Fitting a nanobody to a DUF2384 domain

The helical surface of the DUF2384 domain-containing protein from Acetobacteraceae poses a mixed chemical problem. Leucines, valines and a phenylalanine lie close to aspartates, glutamates and arginines, so a binder that covers the greasy patches also has to accommodate charged groups that would otherwise sit in water. Here the binder is a 118-residue nanobody, changed one substitution at a time. All structures and binding effects are computed, and none has been tested experimentally.

Target sequence: MRPSDPSRLGFLAALGEGDLGLVDAVREGLPVQVVDDVLETGQLTAAELDRLALPRKTLAHRRALGRLSAEQSDRLVRILRVIHEAEATFANPEKAHRWLRRPTAALADNAPLDLLDTDVGARRVETLLGRIAHGIAA

Starting nanobody: EVQLVESGGGLVQPGGSLRLSCAASGYTISDLAMGWYRQAPGKGREFVAAISRRGSTEYADSVKGRFTISRDNSKNTVYLQMNSLRAEDTAVYYCAAQFSPLLGRIYWGQGTQVTVSS

Computed backbone of the complex, before any changes:
Amino acid sequence: MRPSDPSRLGFLAALGEGDLGLVDAVREGLPVQVVDDVLETGQLTAAELDRLALPRKTLAHRRALGRLSAEQSDRLVRILRVIHEAEATFANPEKAHRWLRRPTAALADNAPLDLLDTDVGARRVETLLGRIAHGIAA
Amino acid sequence: EVQLVESGGGLVQPGGSLRLSCAASGYTISDLAMGWYRQAPGKGREFVAAISRRGSTEYADSVKGRFTISRDNSKNTVYLQMNSLRAEDTAVYYCAAQFSPLLGRIYWGQGTQVTVSS
Repeated sequence: MRPSDPSRLGFLAALGEGDLGLVDAVREGLPVQVVDDVLETGQLTAAELDRLALPRKTLAHRRALGRLSAEQSDRLVRILRVIHEAEATFANPEKAHRWLRRPTAALADNAPLDLLDTDVGARRVETLLGRIAHGIAA
Repeated sequence: EVQLVESGGGLVQPGGSLRLSCAASGYTISDLAMGWYRQAPGKGREFVAAISRRGSTEYADSVKGRFTISRDNSKNTVYLQMNSLRAEDTAVYYCAAQFSPLLGRIYWGQGTQVTVSS
């Protein structure tokens, strides 16, 4: 649904900055409130966040500091980038999030989301999404 | 958690000027891209202007050359300088903030009315 409200790609996409602004943000460390947004929008559950990016004890410490480390920010951005690409590929957030959690033979019976804890895994999922986008376009 | 409060709206004659302010609280805007949208009666919200964390700007074609967005991170405030105002600029103006398009969430202010009328 795209009525009068801008898309999730909003006015930042209109600015044309792409990933370069995000590189600086990752290097500075994302504000911890980004984690709250991730949980509130349903991008990840608390259990998934704990497992894939920010163990619960680590997150509690970072909440006291107000910012994630650069390494934690990089891990979180990697996951969010793939989720965003899946949402774009399926043009349906519910379907994309279901696909991310479904084991698939193309990924050796791993759920795509579970491969996002490493850069190599994330690249594999991105490649698979690219193939799906080609097939869907046909 | 981010709260945005707009001010500076009002009634102005065509050709006049106004400066809108958007004060943020609960968070520092140095981490945010900021922007302005507007909504005329019976219409959807439309993009007006945006400014990135790094200071890059974009404007809707209808306001280019007349409006200037700026940010003052030390005052946690973003501004919209509106010059050469026209009747078509009459709308409620909303401040918006976003951490990143990857996160999807946009924080909105309550809006401030701008009325351009003779």

Residues are numbered sequentially along each chain, without an antibody numbering scheme. Each variant is compared with the reference, the best design so far, which at first is the starting nanobody.

The first variant is Y27->H in CDR1, the first of the nanobody's three binding loops. The tyrosine lies against target P31 and Q33 and hydrogen bonds to the glutamine. Y27->H is predicted to improve binding. Histidine keeps only the contact with target P31. A smaller ring may sit more comfortably there, but the contacts alone do not explain the gain. This variant becomes the reference.

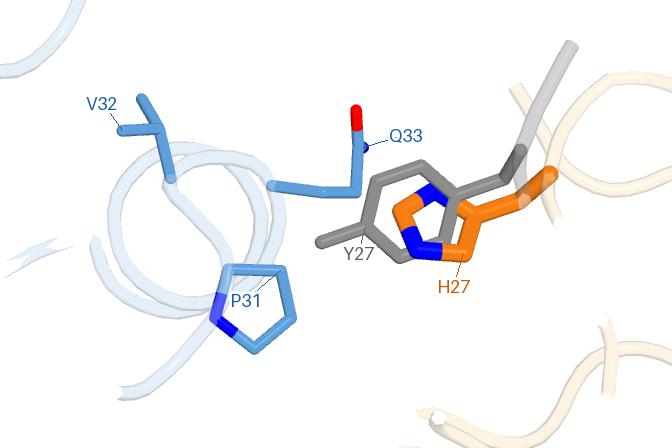
Y27->H beside target P31, V32 and Q33, with the old side chain in gray, the new one in orange and target residues in blue. In every panel, a dashed line is a polar contact in that particular model; some don't hold up in repeat predictions, and the text doesn't count them.

In CDR3, L103->I changes a leucine that rests against target L80. With this substitution in the binder, the target is expected to find it a tighter partner. Isoleucine meets target V34 and D37 instead. The two side chains are the same size, so shape is the likely cause: branching closer to the backbone may suit the surface around target V34. I103 joins H27 in the reference.

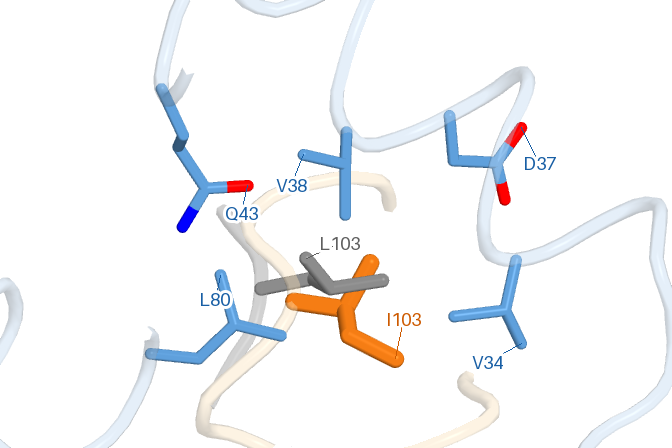
L103->I with target V34, D37, V38, Q43 and L80.

Consider G35->Y, at the end of CDR1, where the glycine only grazes target F11. Relative to the reference, predicted affinity is lowered. The tyrosine reaches target G10 and A13, but binder Q98 loses its contact with target F11. Adding a large ring where there was no side chain probably disturbs the neighboring fit, and the glycine stays.

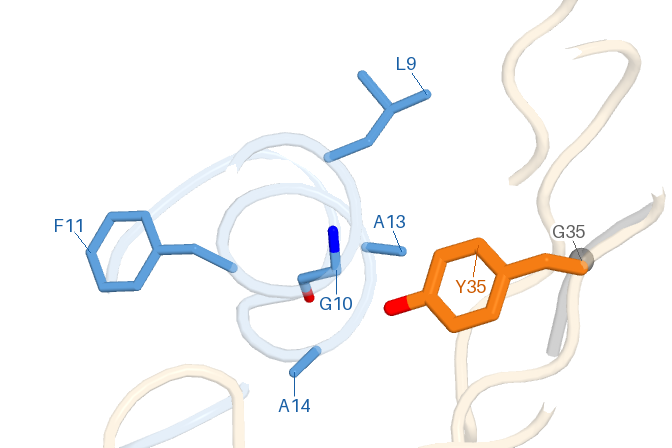
G35->Y near target G10, F11 and A13.

Binder F99, in CDR3, lays its ring across target P31, Q33 and V34. When F99->L is introduced into the reference, modeled binding declines sharply. Leucine still touches target Q33 and V34 but misses P31, and the backbone hydrogen bond from binder L102 to target Q43 disappears. The broad, flat ring seems both to span this patch and to help position the loop. F99 is retained.

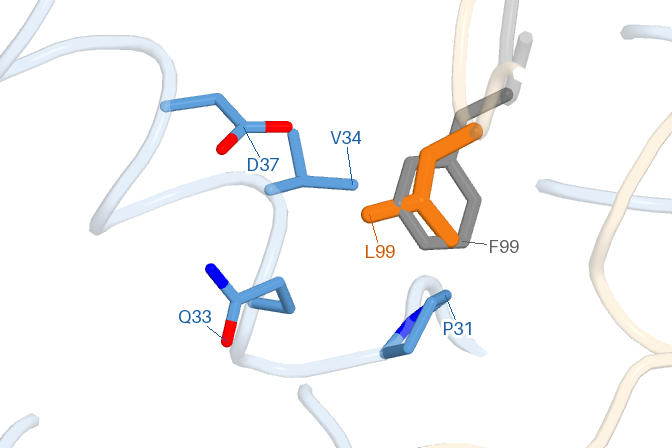
F99->L with target P31, Q33, V34 and D37.

R53->H alters a CDR2 arginine that leans on target A25 and forms a salt bridge with target E28. The substitution greatly reduces computed affinity. Histidine makes no lasting contact with the target. Shorter and mostly uncharged at neutral pH, it probably lacks both the reach and the charge to pair with the glutamate, so the reference keeps its arginine.

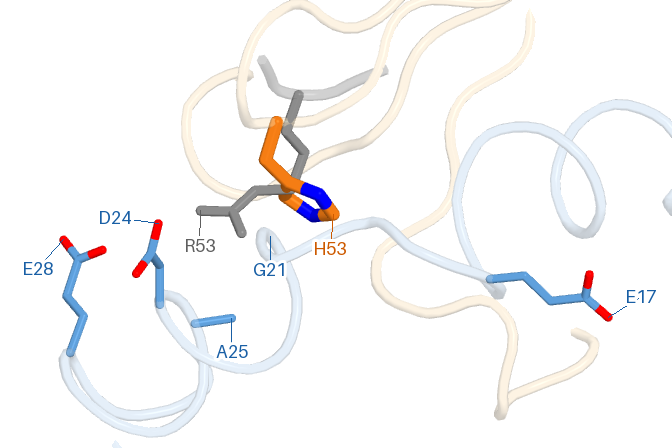
R53->H near target D24, A25 and E28.

R105->D reverses a charge in CDR3, where the arginine lies along target D37 and forms salt bridges with both D37 and E40. The predicted effect on binding is strongly negative. Aspartate manages only a glancing contact with target T41. Both ion pairs are gone, and placing a carboxylate near two others likely adds repulsion. The variant is dropped.

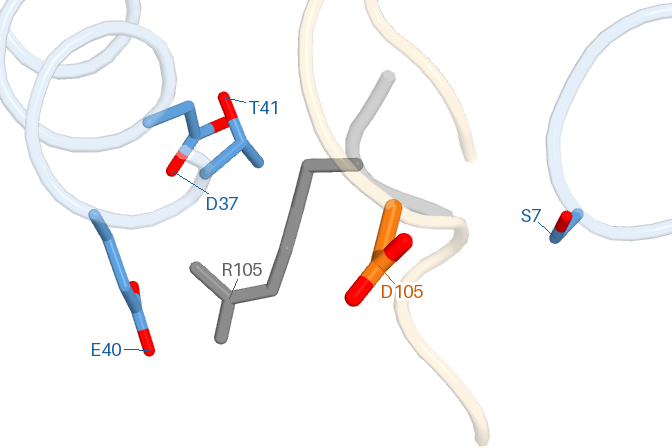
R105->D with target D37, E40 and T41.

Back in CDR2, A50->Y enlarges an alanine that just brushes target F11. A50->Y is predicted to weaken binding. The tyrosine contacts target A14 and hydrogen bonds to its backbone, while binder I106 loses touch with target S7. As at binder position 35, the extra bulk may shift this stretch of the target at a cost that outweighs the new contacts. Alanine remains.

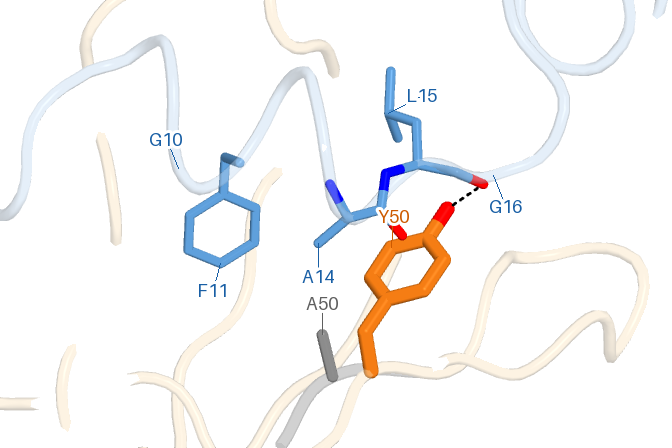
A50->Y beside target F11, A14 and L15.

L102->V shortens a CDR3 leucine nestled among target L22, L80, R81 and H84, with its backbone hydrogen bonded to target Q43. If this change is built in, the target is expected to find the binder a looser partner. Valine preserves the hydrogen bond and the contacts with target L80 and R81, but no longer reaches L22 or H84. It probably underfills the pocket, and a new contact between binder Q98 and target L12 does not make up the difference. The leucine is kept.

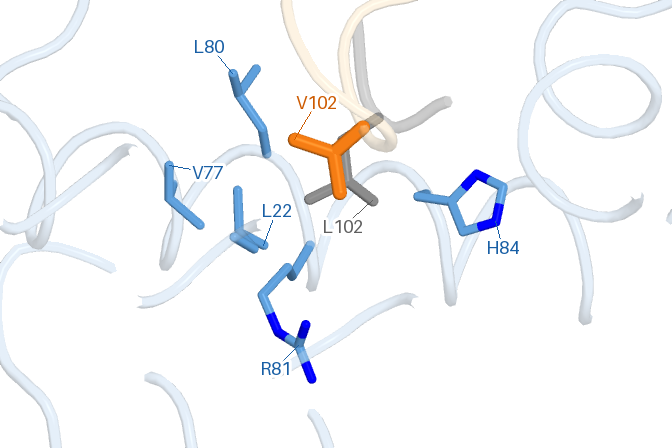
L102->V among target L22, V77, L80, R81 and H84.

Now consider R53->Y, which puts an aromatic ring in place of the arginine that touches target A25 and pairs with E28. Predicted affinity falls far below that of the reference. Tyrosine settles against target D24 and A25 and hydrogen bonds to the A25 backbone, but the salt bridge is lost. Neutral contacts appear to be a poor exchange for a positive charge on this acidic patch, and the variant is set aside.

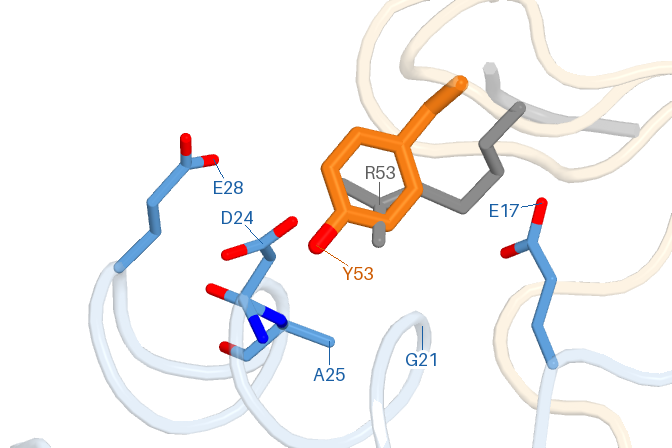
R53->Y with target D24, A25 and E28.

Binder I103 sits against target V34 and D37 in the reference. When I103->M is introduced, computed binding declines. Methionine touches target L80 instead, much as the original leucine did. Of the three side chains, the predictions prefer the one branched next to the backbone, perhaps because it holds its bulk toward target V34. Isoleucine stays.

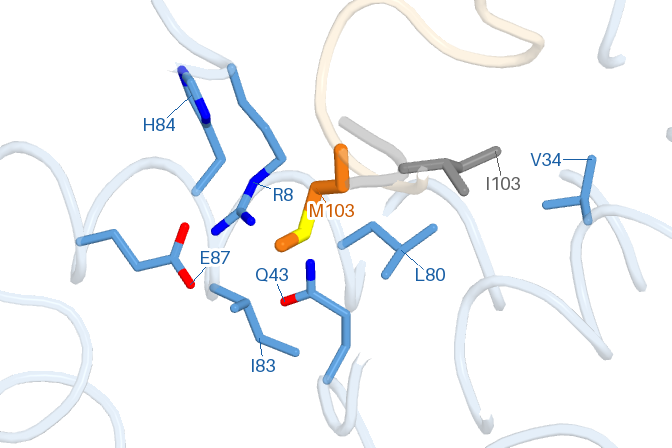
I103->M near target V34, Q43, L80 and H84.

D31->Y replaces a CDR1 aspartate with mixed surroundings: it touches target P31 and forms a salt bridge with target R67, but also lies near the like charge of target E28. The substitution markedly reduces predicted affinity. Tyrosine keeps the proline contact, and binder H27 gains one with target Q33, but the ion pair is gone. That attraction seems to be worth more than relief from the nearby repulsion, and the aspartate is retained.

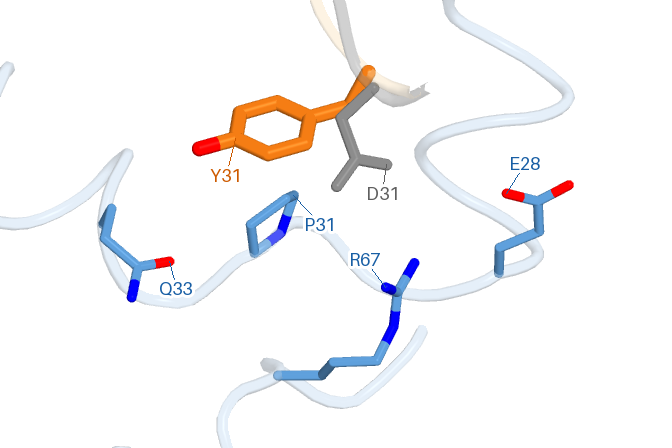
D31->Y with target E28, P31, Q33 and R67.

Y107->K changes a CDR3 tyrosine that hydrogen bonds to target Q33 and D37. The modeled effect on binding is negative, and large. Lysine forms a salt bridge with target D37, and binder I106 picks up target F11, but the link from position 107 to target Q33 is lost. A rigid ring presenting a hydroxyl to two partners may serve better than a flexible chain offering a charge to one. The reference is unchanged.

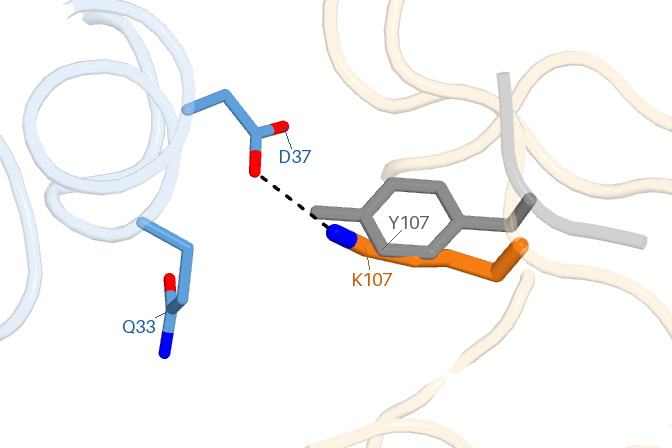
Y107->K beside target Q33 and D37.

R53->I puts a branched hydrocarbon where the CDR2 arginine meets target A25 and E28. R53->I is predicted to weaken binding substantially. The isoleucine is left with a hydrogen bond from its backbone to target E17. Histidine, tyrosine and isoleucine differ widely in shape, yet all give up the salt bridge to target E28, which points to that loss as the shared cause. Arginine stays.

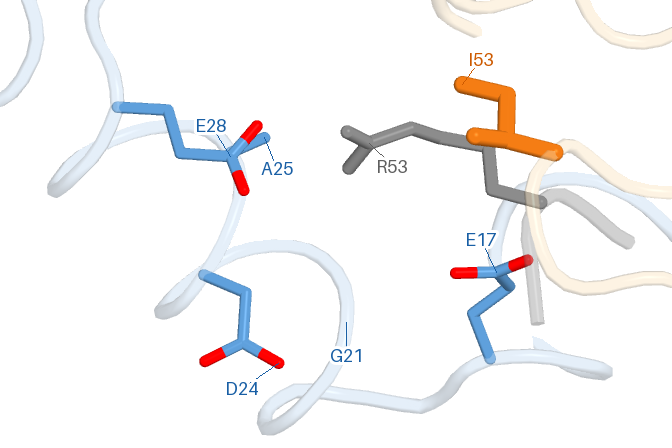
R53->I near target E17, A25 and E28.

G104->K adds a side chain to a CDR3 glycine that only skims target T41 and Q43. With lysine in place, the target is expected to find the binder a tighter partner. The new residue lies along target T41 and Q43, makes a backbone hydrogen bond to Q43 and forms a salt bridge with target E87, though binder I106 loses its contact with target S7. Lysine probably helps in two ways, with its hydrocarbon stem covering surface and its charged tip reaching an additional acid. K104 enters the reference.

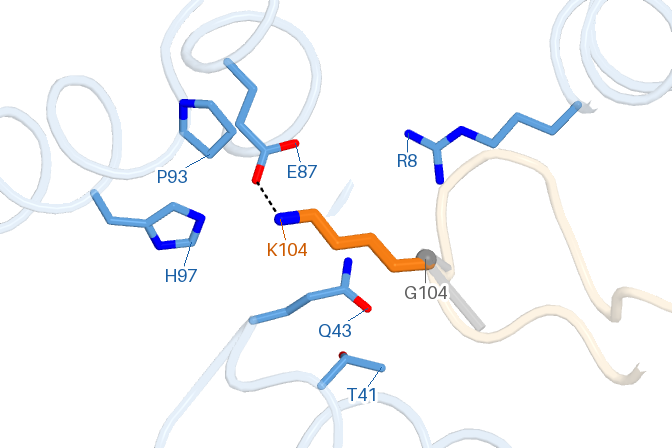
G104->K with target T41, Q43 and E87.

Consider E58->G, which removes a CDR2 side chain resting on target A14. Relative to the updated reference, predicted affinity is neither clearly raised nor lowered. Glycine has no persistent contact with the target, suggesting that the glutamate contributes little on balance. The reference keeps E58.

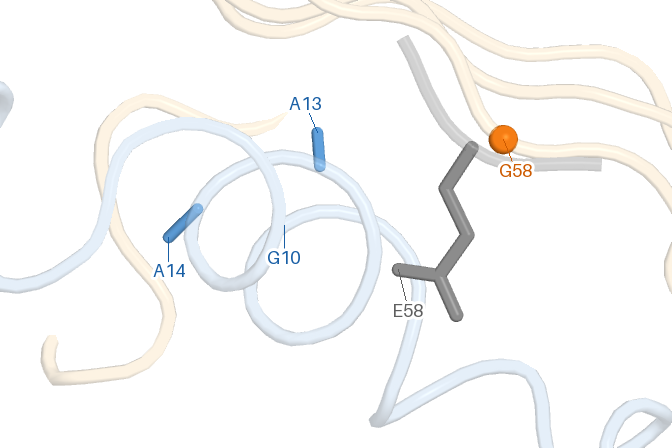
E58->G near target G10, A13 and A14.

The best design overall is Y27->H/L103->I/G104->K. It is predicted to bind far better than the starting nanobody, and its interface is modeled with confidence.

Final nanobody: EVQLVESGGGLVQPGGSLRLSCAASGHTISDLAMGWYRQAPGKGREFVAAISRRGSTEYADSVKGRFTISRDNSKNTVYLQMNSLRAEDTAVYYCAAQFSPLIKRIYWGQGTQVTVSS

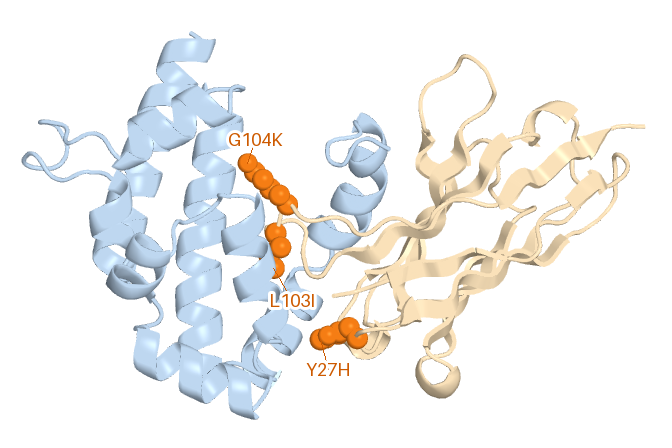
The whole final complex, with the target in pale blue, the binder in pale orange and the side chains of Y27->H/L103->I/G104->K as orange spheres.

Against this target, the predictions favor a closely fitted hydrophobic center in CDR3. That means an aromatic ring at binder position 99 across target P31, Q33 and V34, a leucine at 102 long enough to reach target L22 and H84, and an isoleucine at 103 against target V34. In CDR1, histidine is preferred to tyrosine at 27, for reasons the contacts leave unclear.

Around that center, the models favor complementary charges with enough reach: binder R53 for target E28, binder K104 for target E87, binder R105 for target D37 and E40, and binder D31 for target R67. Binder position 107 does better with a hydrogen-bonding tyrosine than with lysine, even though it faces an acid, while 58 tolerates losing its side chain. The changes to avoid, by these predictions, are removing or reversing the paired charges, trimming the side chains at 99 and 102, and crowding the region around target F11 with bulky rings at binder positions 35 and 50.